User: Which surface does this minibinder cover on its target, a FimD/PapC C-terminal domain-containing protein from Providencia?

Target: MVYNVKRSNNKPLPFGANVTDQKGEAIGIVGQGGMVFISSEIATNAIITWNKGQCTFSLAAGNSKEVLCQ

Starting binder: MSLQDLININEKLLEEADELGARAVGRVGESFNMVIEFLKGSKKHHRLAEIRAMLKQAFLSEVKAASDSEARLVKISKDYIEALIESLRGLQ

Here is the predicted structure of the unmutated complex.
Amino acid sequence: MVYNVKRSNNKPLPFGANVTDQKGEAIGIVGQGGMVFISSEIATNAIITWNKGQCTFSLAAGNSKEVLCQ
Amino acid sequence: MSLQDLININEKLLEEADELGARAVGRVGESFNMVIEFLKGSKKHHRLAEIRAMLKQAFLSEVKAASDSEARLVKISKDYIEALIESLRGLQ
């Protein structure tokens, strides 16, 4: 699945950053242009972590709308 | 082949990308293949191979859109090499 994700501060998500679920399992990667690739069908939340920060967005509402990562 | 070996390979490829020009594209494709095969063999990370295959397809799509522009091909290559390095470091 591909999600379109935006940060609340409008700064770009770091290209290549790993994405995990709440258990710390790797479920995805940050692509270009606000795209986030997710391979989990059961996870409901995604955590993007990079050296300067982290944010969380919901997978539960689906990928038809842009999602906010806070 | 280790996770650190893959990081080192990609760091060297990043240094070489300007000299390689358009040839960097093929080298990045090879690097994706090495990373994907490494992940497929990993008990801990095998589910991530599909994600890297999706990222490889995005790379190939950008290469196709760049057509014959060597400058654009080098930039795309460097951007994707850097993303591979970042993602591999995140698995350490």

Reply: It covers several strands and adjoining loops. Binder helix 3 lies over target Ala26, Gly28, Ile29, Phe37 and Ser39, helix 4 meets Gly16 and Asn18, and both reach Phe15. All structures and outcomes here are computed, not measured, so real binding may differ.

User: The first design puts methionine in place of binder Leu48, which rests on target Ala26. Does that favour binding or disfavour it?

Reply: Neither, the prediction suggests, so leucine stays. Methionine makes the same contact.

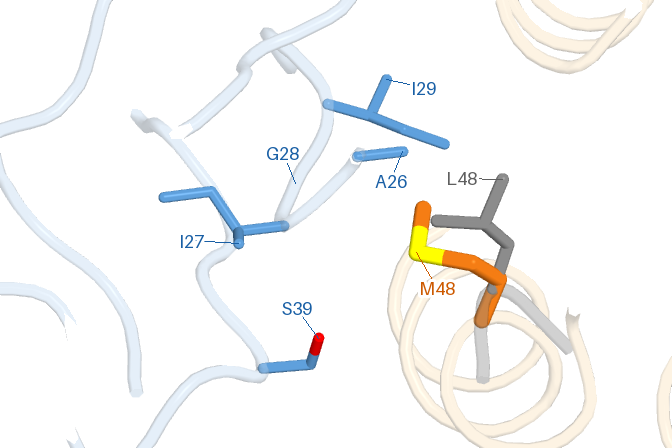
Methionine (orange) in place of Leu48 (gray), with target Ala26 to Ile29 in blue. Here and below, any dashes link polar atoms that lie close in one sampled model; the text follows the consensus of the predictions, so the two can differ.

User: Next come proline in place of Ile51, valine in place of Arg52 and phenylalanine in place of Leu91. Ile51 touches target Gly28, Ile29 and Ser39, Arg52 touches Ile29, and Leu91 grazes Asn18. True or false: this costs binding.

Reply: False; predicted binding rises greatly, making this the working design. Pro51 adds target Phe37 and Ile38, while Phe91 meets Ile29 and forms a backbone hydrogen bond with Asn18. Broader packing may help, though no substitution earns credit alone.

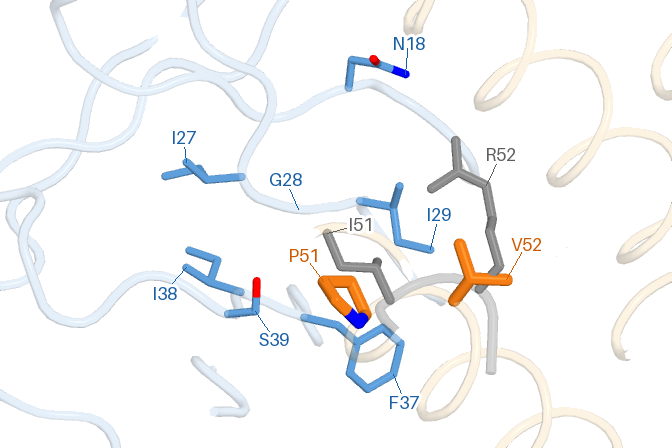
Proline and valine in place of Ile51 and Arg52, with target Ile29, Phe37 and Ile38.

User: Would you keep or drop serine in place of Pro51, which spans target Gly28, Ile29 and Phe37 to Ser39?

Reply: Either way; predicted binding holds, and proline stays. Serine hydrogen-bonds to target Ser39 and the Phe37 backbone, perhaps offsetting lost packing.

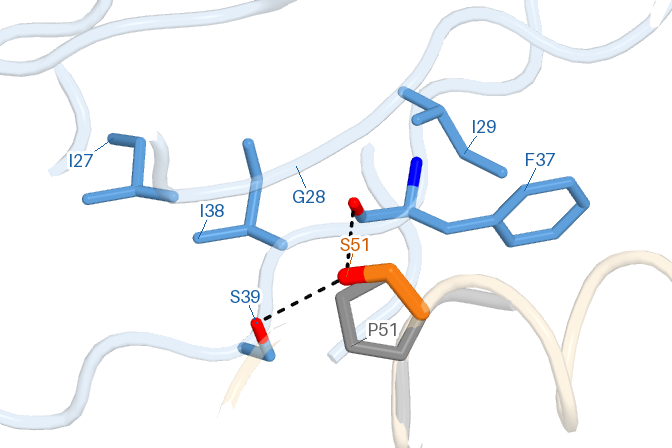
Serine in place of Pro51, with target Phe37 and Ser39.

User: Does isoleucine in place of Asp79, which skims target Phe15 and Gln32, sacrifice binding strength?

Reply: No, modelled strength is preserved. Isoleucine settles against Phe15 without evident benefit, so aspartate remains.

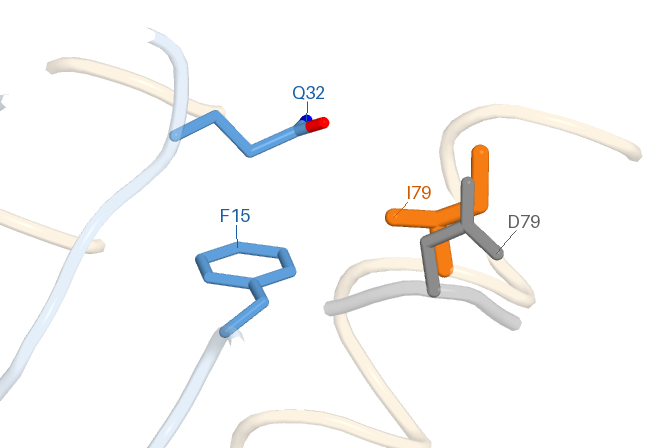
Isoleucine in place of Asp79, with target Phe15 and Gln32.

User: Which way does affinity move with isoleucine in place of Met54, phenylalanine in place of Asp79 and proline in place of Glu86? Met54 touches target Met1, Val2 and Phe37, and Glu86 touches Gly16.

Reply: Sharply downward in the prediction, with no reliable bound arrangement. Proline may disrupt helix 4, but its effect isn't isolated.

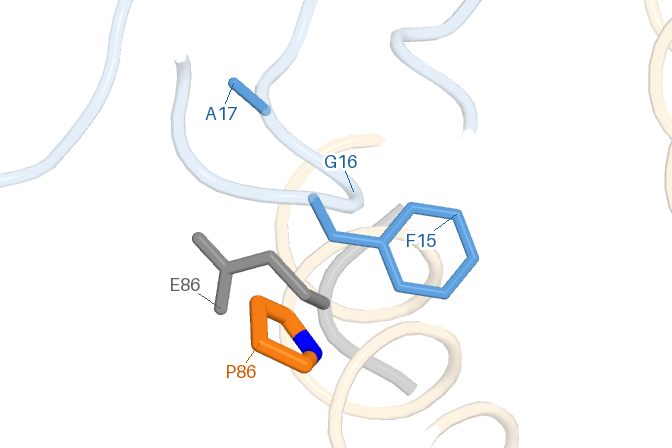
Proline in place of Glu86, with target Phe15, Gly16 and Ala17.

User: Does leucine in place of Ala83, which sits against target Phe15, favour binding or disfavour it?

Reply: It disfavours predicted binding. Leucine adds target Gly31 and Gln32, but binder Leu55 and Tyr80 lose Phe15, suggesting that the extra bulk crowds them out.

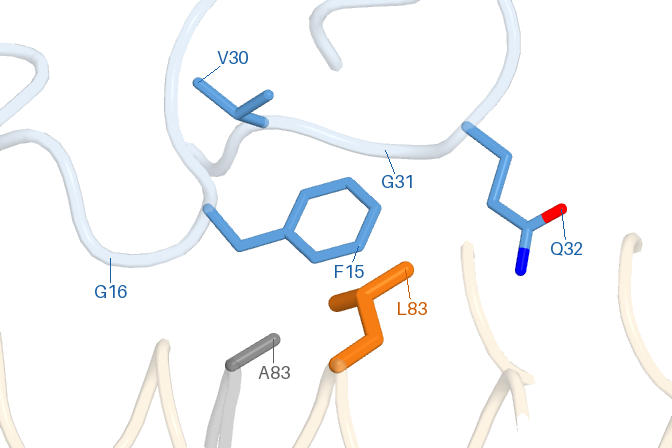
Leucine in place of Ala83, with target Phe15, Gly31 and Gln32.

User: Take asparagine in place of Arg47, tyrosine in place of Pro51 and valine in place of Leu55. Arg47 brushes target Ser39, and Leu55 covers Phe15, Ile29 and Phe37. True or false: binding suffers.

Reply: True; a large loss is predicted, and the binder sits differently. Tyr51 meets target Phe15, Ile29 and Gly31, Val55 retains only Phe37, and Asn47 has no stable partner. Tyrosine may be too large for the original fit.

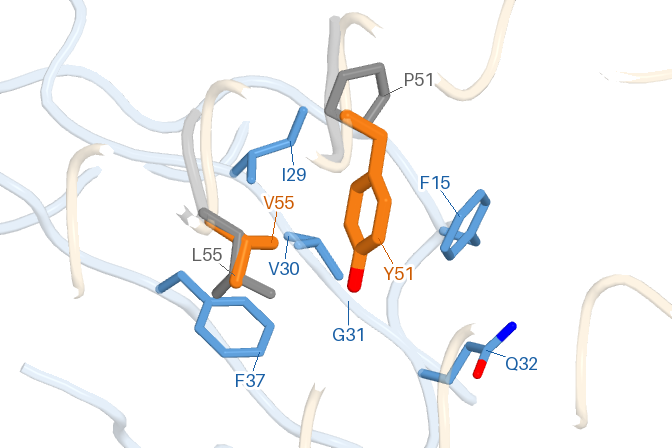
Tyrosine and valine in place of Pro51 and Leu55, with target Phe15, Ile29 and Phe37, the old binder overlaid on the new pose.

User: Would you keep asparagine in place of Glu50, which grazes target Met1 and Ser39, together with isoleucine in place of Met54?

Reply: Drop them; computed binding suffers badly. Asn50 makes no lasting contact, and Ile54 holds target Phe37 but loses Met1 and Val2. Shorter reach at either position could be responsible.

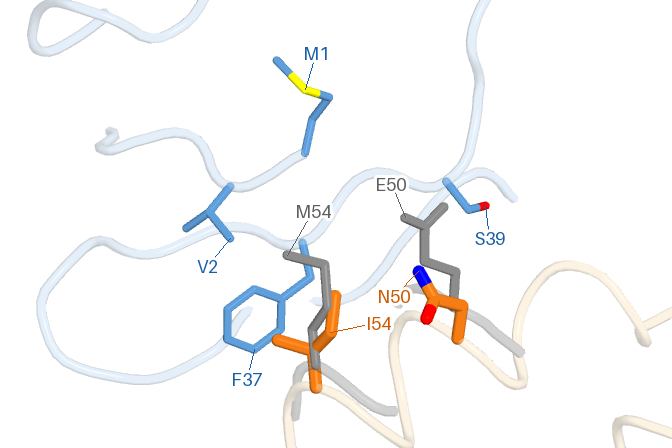
Isoleucine and asparagine in place of Met54 and Glu50, with target Met1, Phe37 and Ser39.

User: Does isoleucine in place of Leu48, now against target Ala26 and Ile27, sacrifice strength?

Reply: No, predicted strength improves, and this becomes the working design. Ile48 touches target Ala26 and Gly28, and binder Ser87 trades its hydrogen bond to Gly16 for one to Asn18. The different branching may reseat the helices.

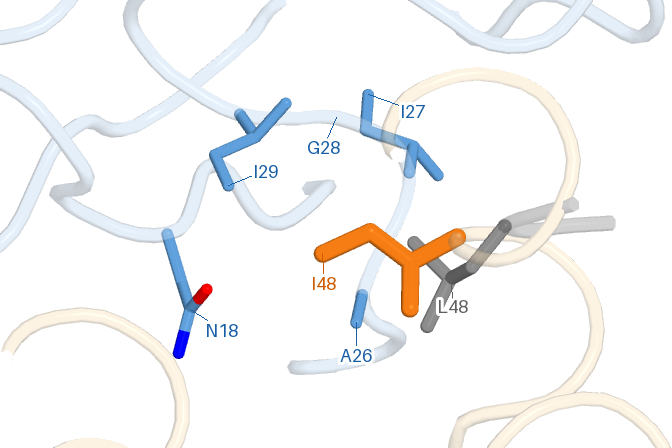
Isoleucine in place of Leu48, with target Ala26 and Gly28.

User: Where does affinity go with glutamine in place of Phe91, which leans on target Asn18?

Reply: It is expected to stay put, so phenylalanine remains. Glutamine hydrogen-bonds to Asn18, plausibly compensating for the ring.

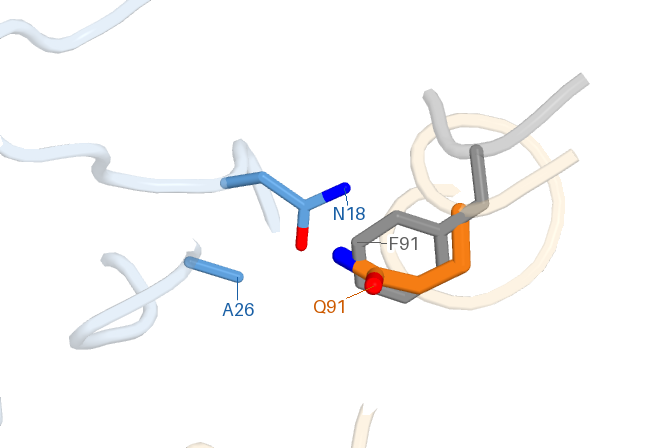
Glutamine in place of Phe91, with target Asn18 and Ala26.

User: Do phenylalanine in place of Met54 and valine in place of Ala83 favour binding or disfavour it? The old residues touch target Phe37 and Phe15, respectively.

Reply: They strongly disfavour it in the model, leaving the binder's placement uncertain. Crowding at 83 would echo the leucine result, though the ring at 54 could also contribute.

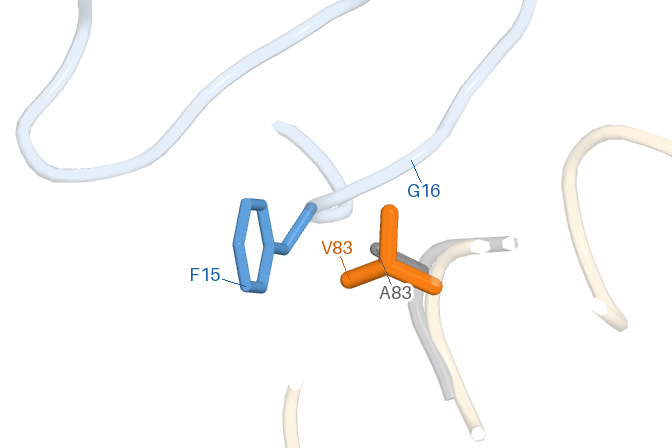
Valine in place of Ala83, with target Phe15 and Gly16.

User: Consider histidine in place of Lys44, glutamate in place of Tyr80 and proline in place of Glu86. Lys44, in a loop, skims target Glu25, while the others contact Phe15 and Gly16. True or false: this costs binding.

Reply: True; the predicted loss is large, and no dependable complex emerges. Lost aromatic packing or a distorted helix could explain it.

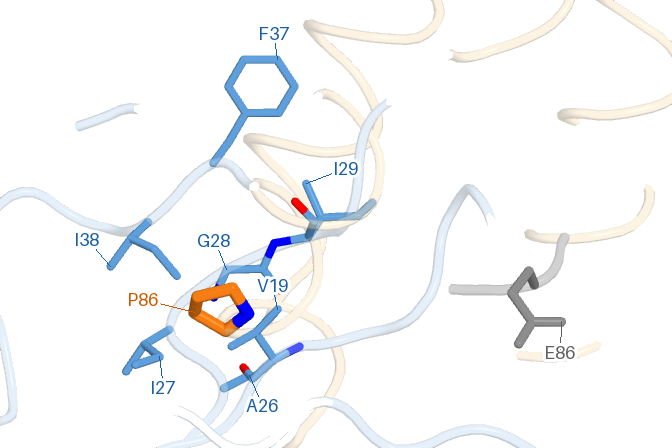
Proline in place of Glu86, overlaid on the earlier design's pose, with target Val19, Ile29 and Phe37.

User: Would you keep or drop isoleucine in place of Phe91, beside target Asn18?

Reply: Either way; modelled binding doesn't shift, and phenylalanine stays. Isoleucine only brushes target Asn18 and Ala26, so the ring seems dispensable.

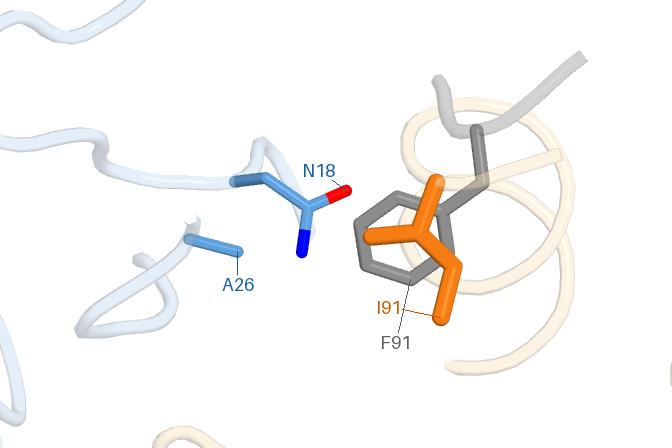
Isoleucine in place of Phe91, with target Asn18 and Ala26.

User: Do asparagine in place of Ile48, leucine in place of Glu62 and arginine in place of Tyr80 sacrifice strength? Ile48 meets target Ala26 and Gly28, Glu62 grazes Gln32, and Tyr80 touches Phe15.

Reply: Yes, predicted strength falls steeply, with no trustworthy placement. Making two packing residues more polar is a possible cause.

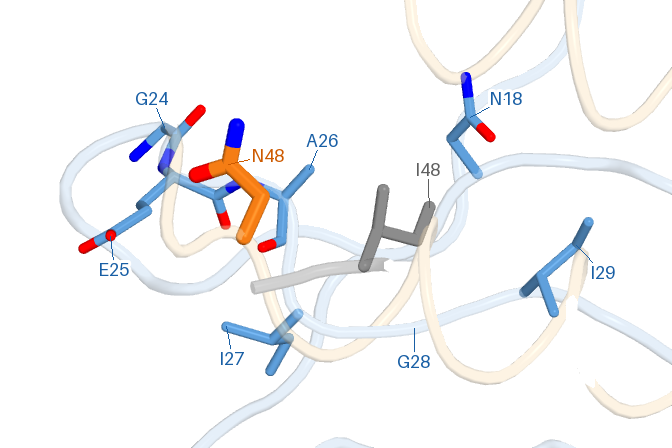
Asparagine in place of Ile48, overlaid on the earlier design's pose, with target Ala26 and Gly28.

User: Which way does affinity move with histidine in place of Leu55, which contacts target Phe15, Ile29 and Phe37?

Reply: Far downward, as modelled. Histidine touches the same three residues, but burying its polar ring among hydrophobic side chains is probably costly.

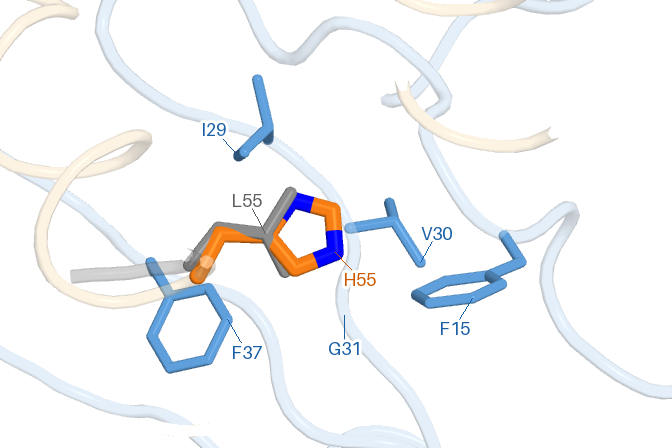
Histidine in place of Leu55, with target Phe15, Ile29 and Phe37.

User: Do methionine in place of Ile48, on target Ala26 and Gly28, and histidine in place of Phe91, on target Asn18, favour binding or disfavour it?

Reply: They favour predicted binding, and both enter the working design. Met48 adds target Ile27, His91 hydrogen-bonds to Asn18, and binder Glu50 bonds to Ser39. Methionine was neutral earlier, so the gain may depend on histidine or the changed surroundings.

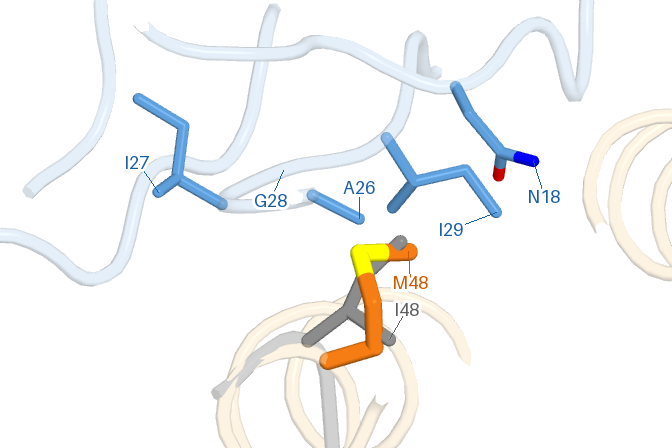
Methionine in place of Ile48, with target Ala26, Ile27 and Gly28.

User: Now take histidine in place of Met48, valine in place of Pro51 and methionine in place of Ala83. Together the old residues cover target Ala26 to Gly28, Phe37, Ser39 and Phe15. True or false: binding is lost.

Reply: True; expected binding drops heavily, and no convincing arrangement appears. Bulk at 83 is again a suspect, though not the only one.

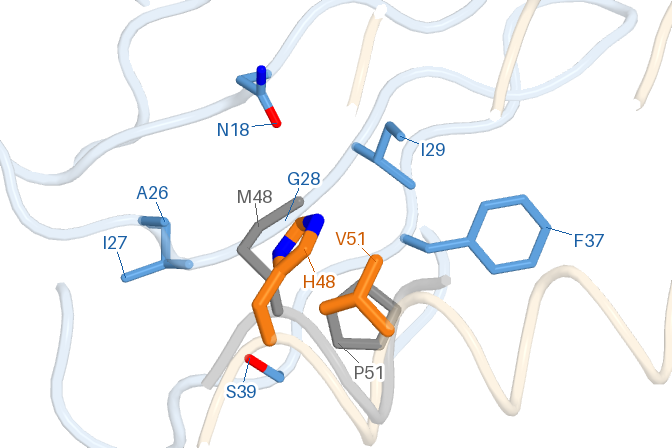
Valine and histidine in place of Pro51 and Met48, with target Ala26, Gly28 and Phe37.

User: Would you keep tyrosine in place of Arg47, tryptophan in place of Met54 and isoleucine in place of Asp79? Arg47 now forms a salt bridge with target Glu25, Met54 touches Phe37, and Asp79 skims Phe15 and Gln32.

Reply: Drop them; predicted binding is far weaker. Ile79 meets target Phe15, but the salt bridge disappears. Trp54 spreads over target Val2, Ile29, Gly31 and Phe37, possibly displacing binder Leu55, which loses Ile29 and Phe37.

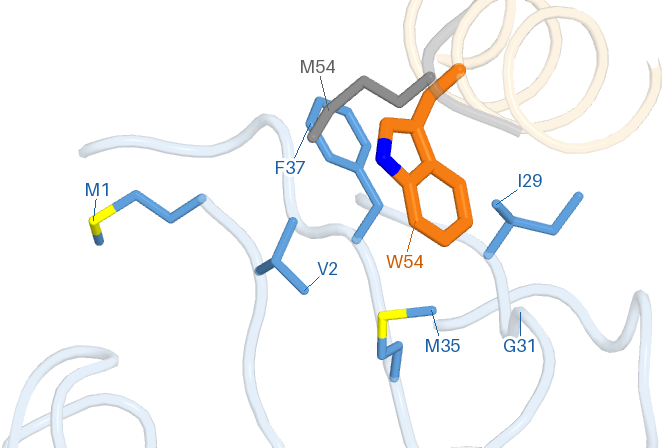
Tryptophan in place of Met54, with target Val2, Ile29 and Phe37.

User: Do glutamine in place of binder Met34, which has no stable target contact, and lysine in place of Arg47, paired with target Glu25, sacrifice strength?

Reply: No, computed strength is preserved, and neither is carried forward. Gln34, in helix 2, stays uninvolved, while lysine's positive charge maintains the salt bridge.

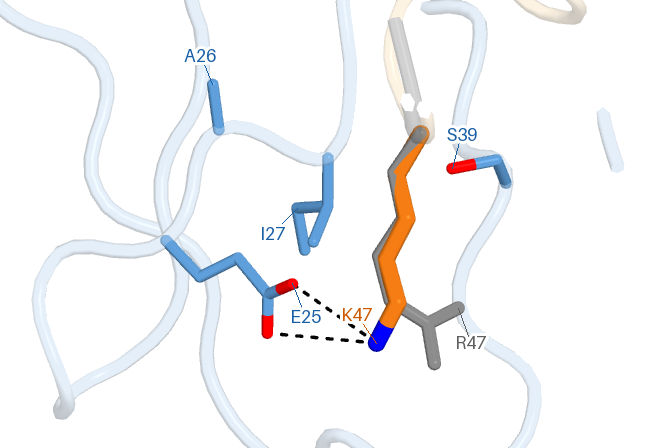
Lysine in place of Arg47, with target Glu25 and Ser39.

User: Which design is best overall, and what does this target want?

Reply: The working design with Met48, Pro51, Val52 and His91 is predicted to bind far better than the start.

Final binder: MSLQDLININEKLLEEADELGARAVGRVGESFNMVIEFLKGSKKHHRMAEPVAMLKQAFLSEVKAASDSEARLVKISKDYIEALIESLRGHQ

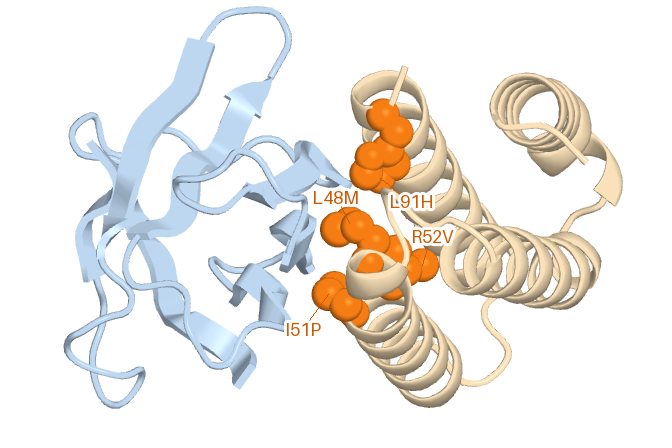
The final complex, target pale blue and binder pale orange, with side chains that differ from the start as orange spheres.

The predictions favour a hydrophobic centre, with binder Leu55 against target Phe15, Ile29 and Phe37, and a small Ala83 beside Phe15. Binder Met54 on Phe37 and Tyr80 on Phe15 also look worth keeping, though they change only alongside other substitutions. Position 51 suits compact proline or serine, and 48 suits isoleucine or methionine along target Ala26 to Gly28.

Around that centre, arginine or lysine at 47 pairs with target Glu25, and 91 accepts varied side chains near target Asn18, including hydrogen-bonding ones. The predictions argue against a polar ring at 55 and bulk at 83 and, less certainly, against branched or aromatic residues at 54, charge at 80 and proline at 86.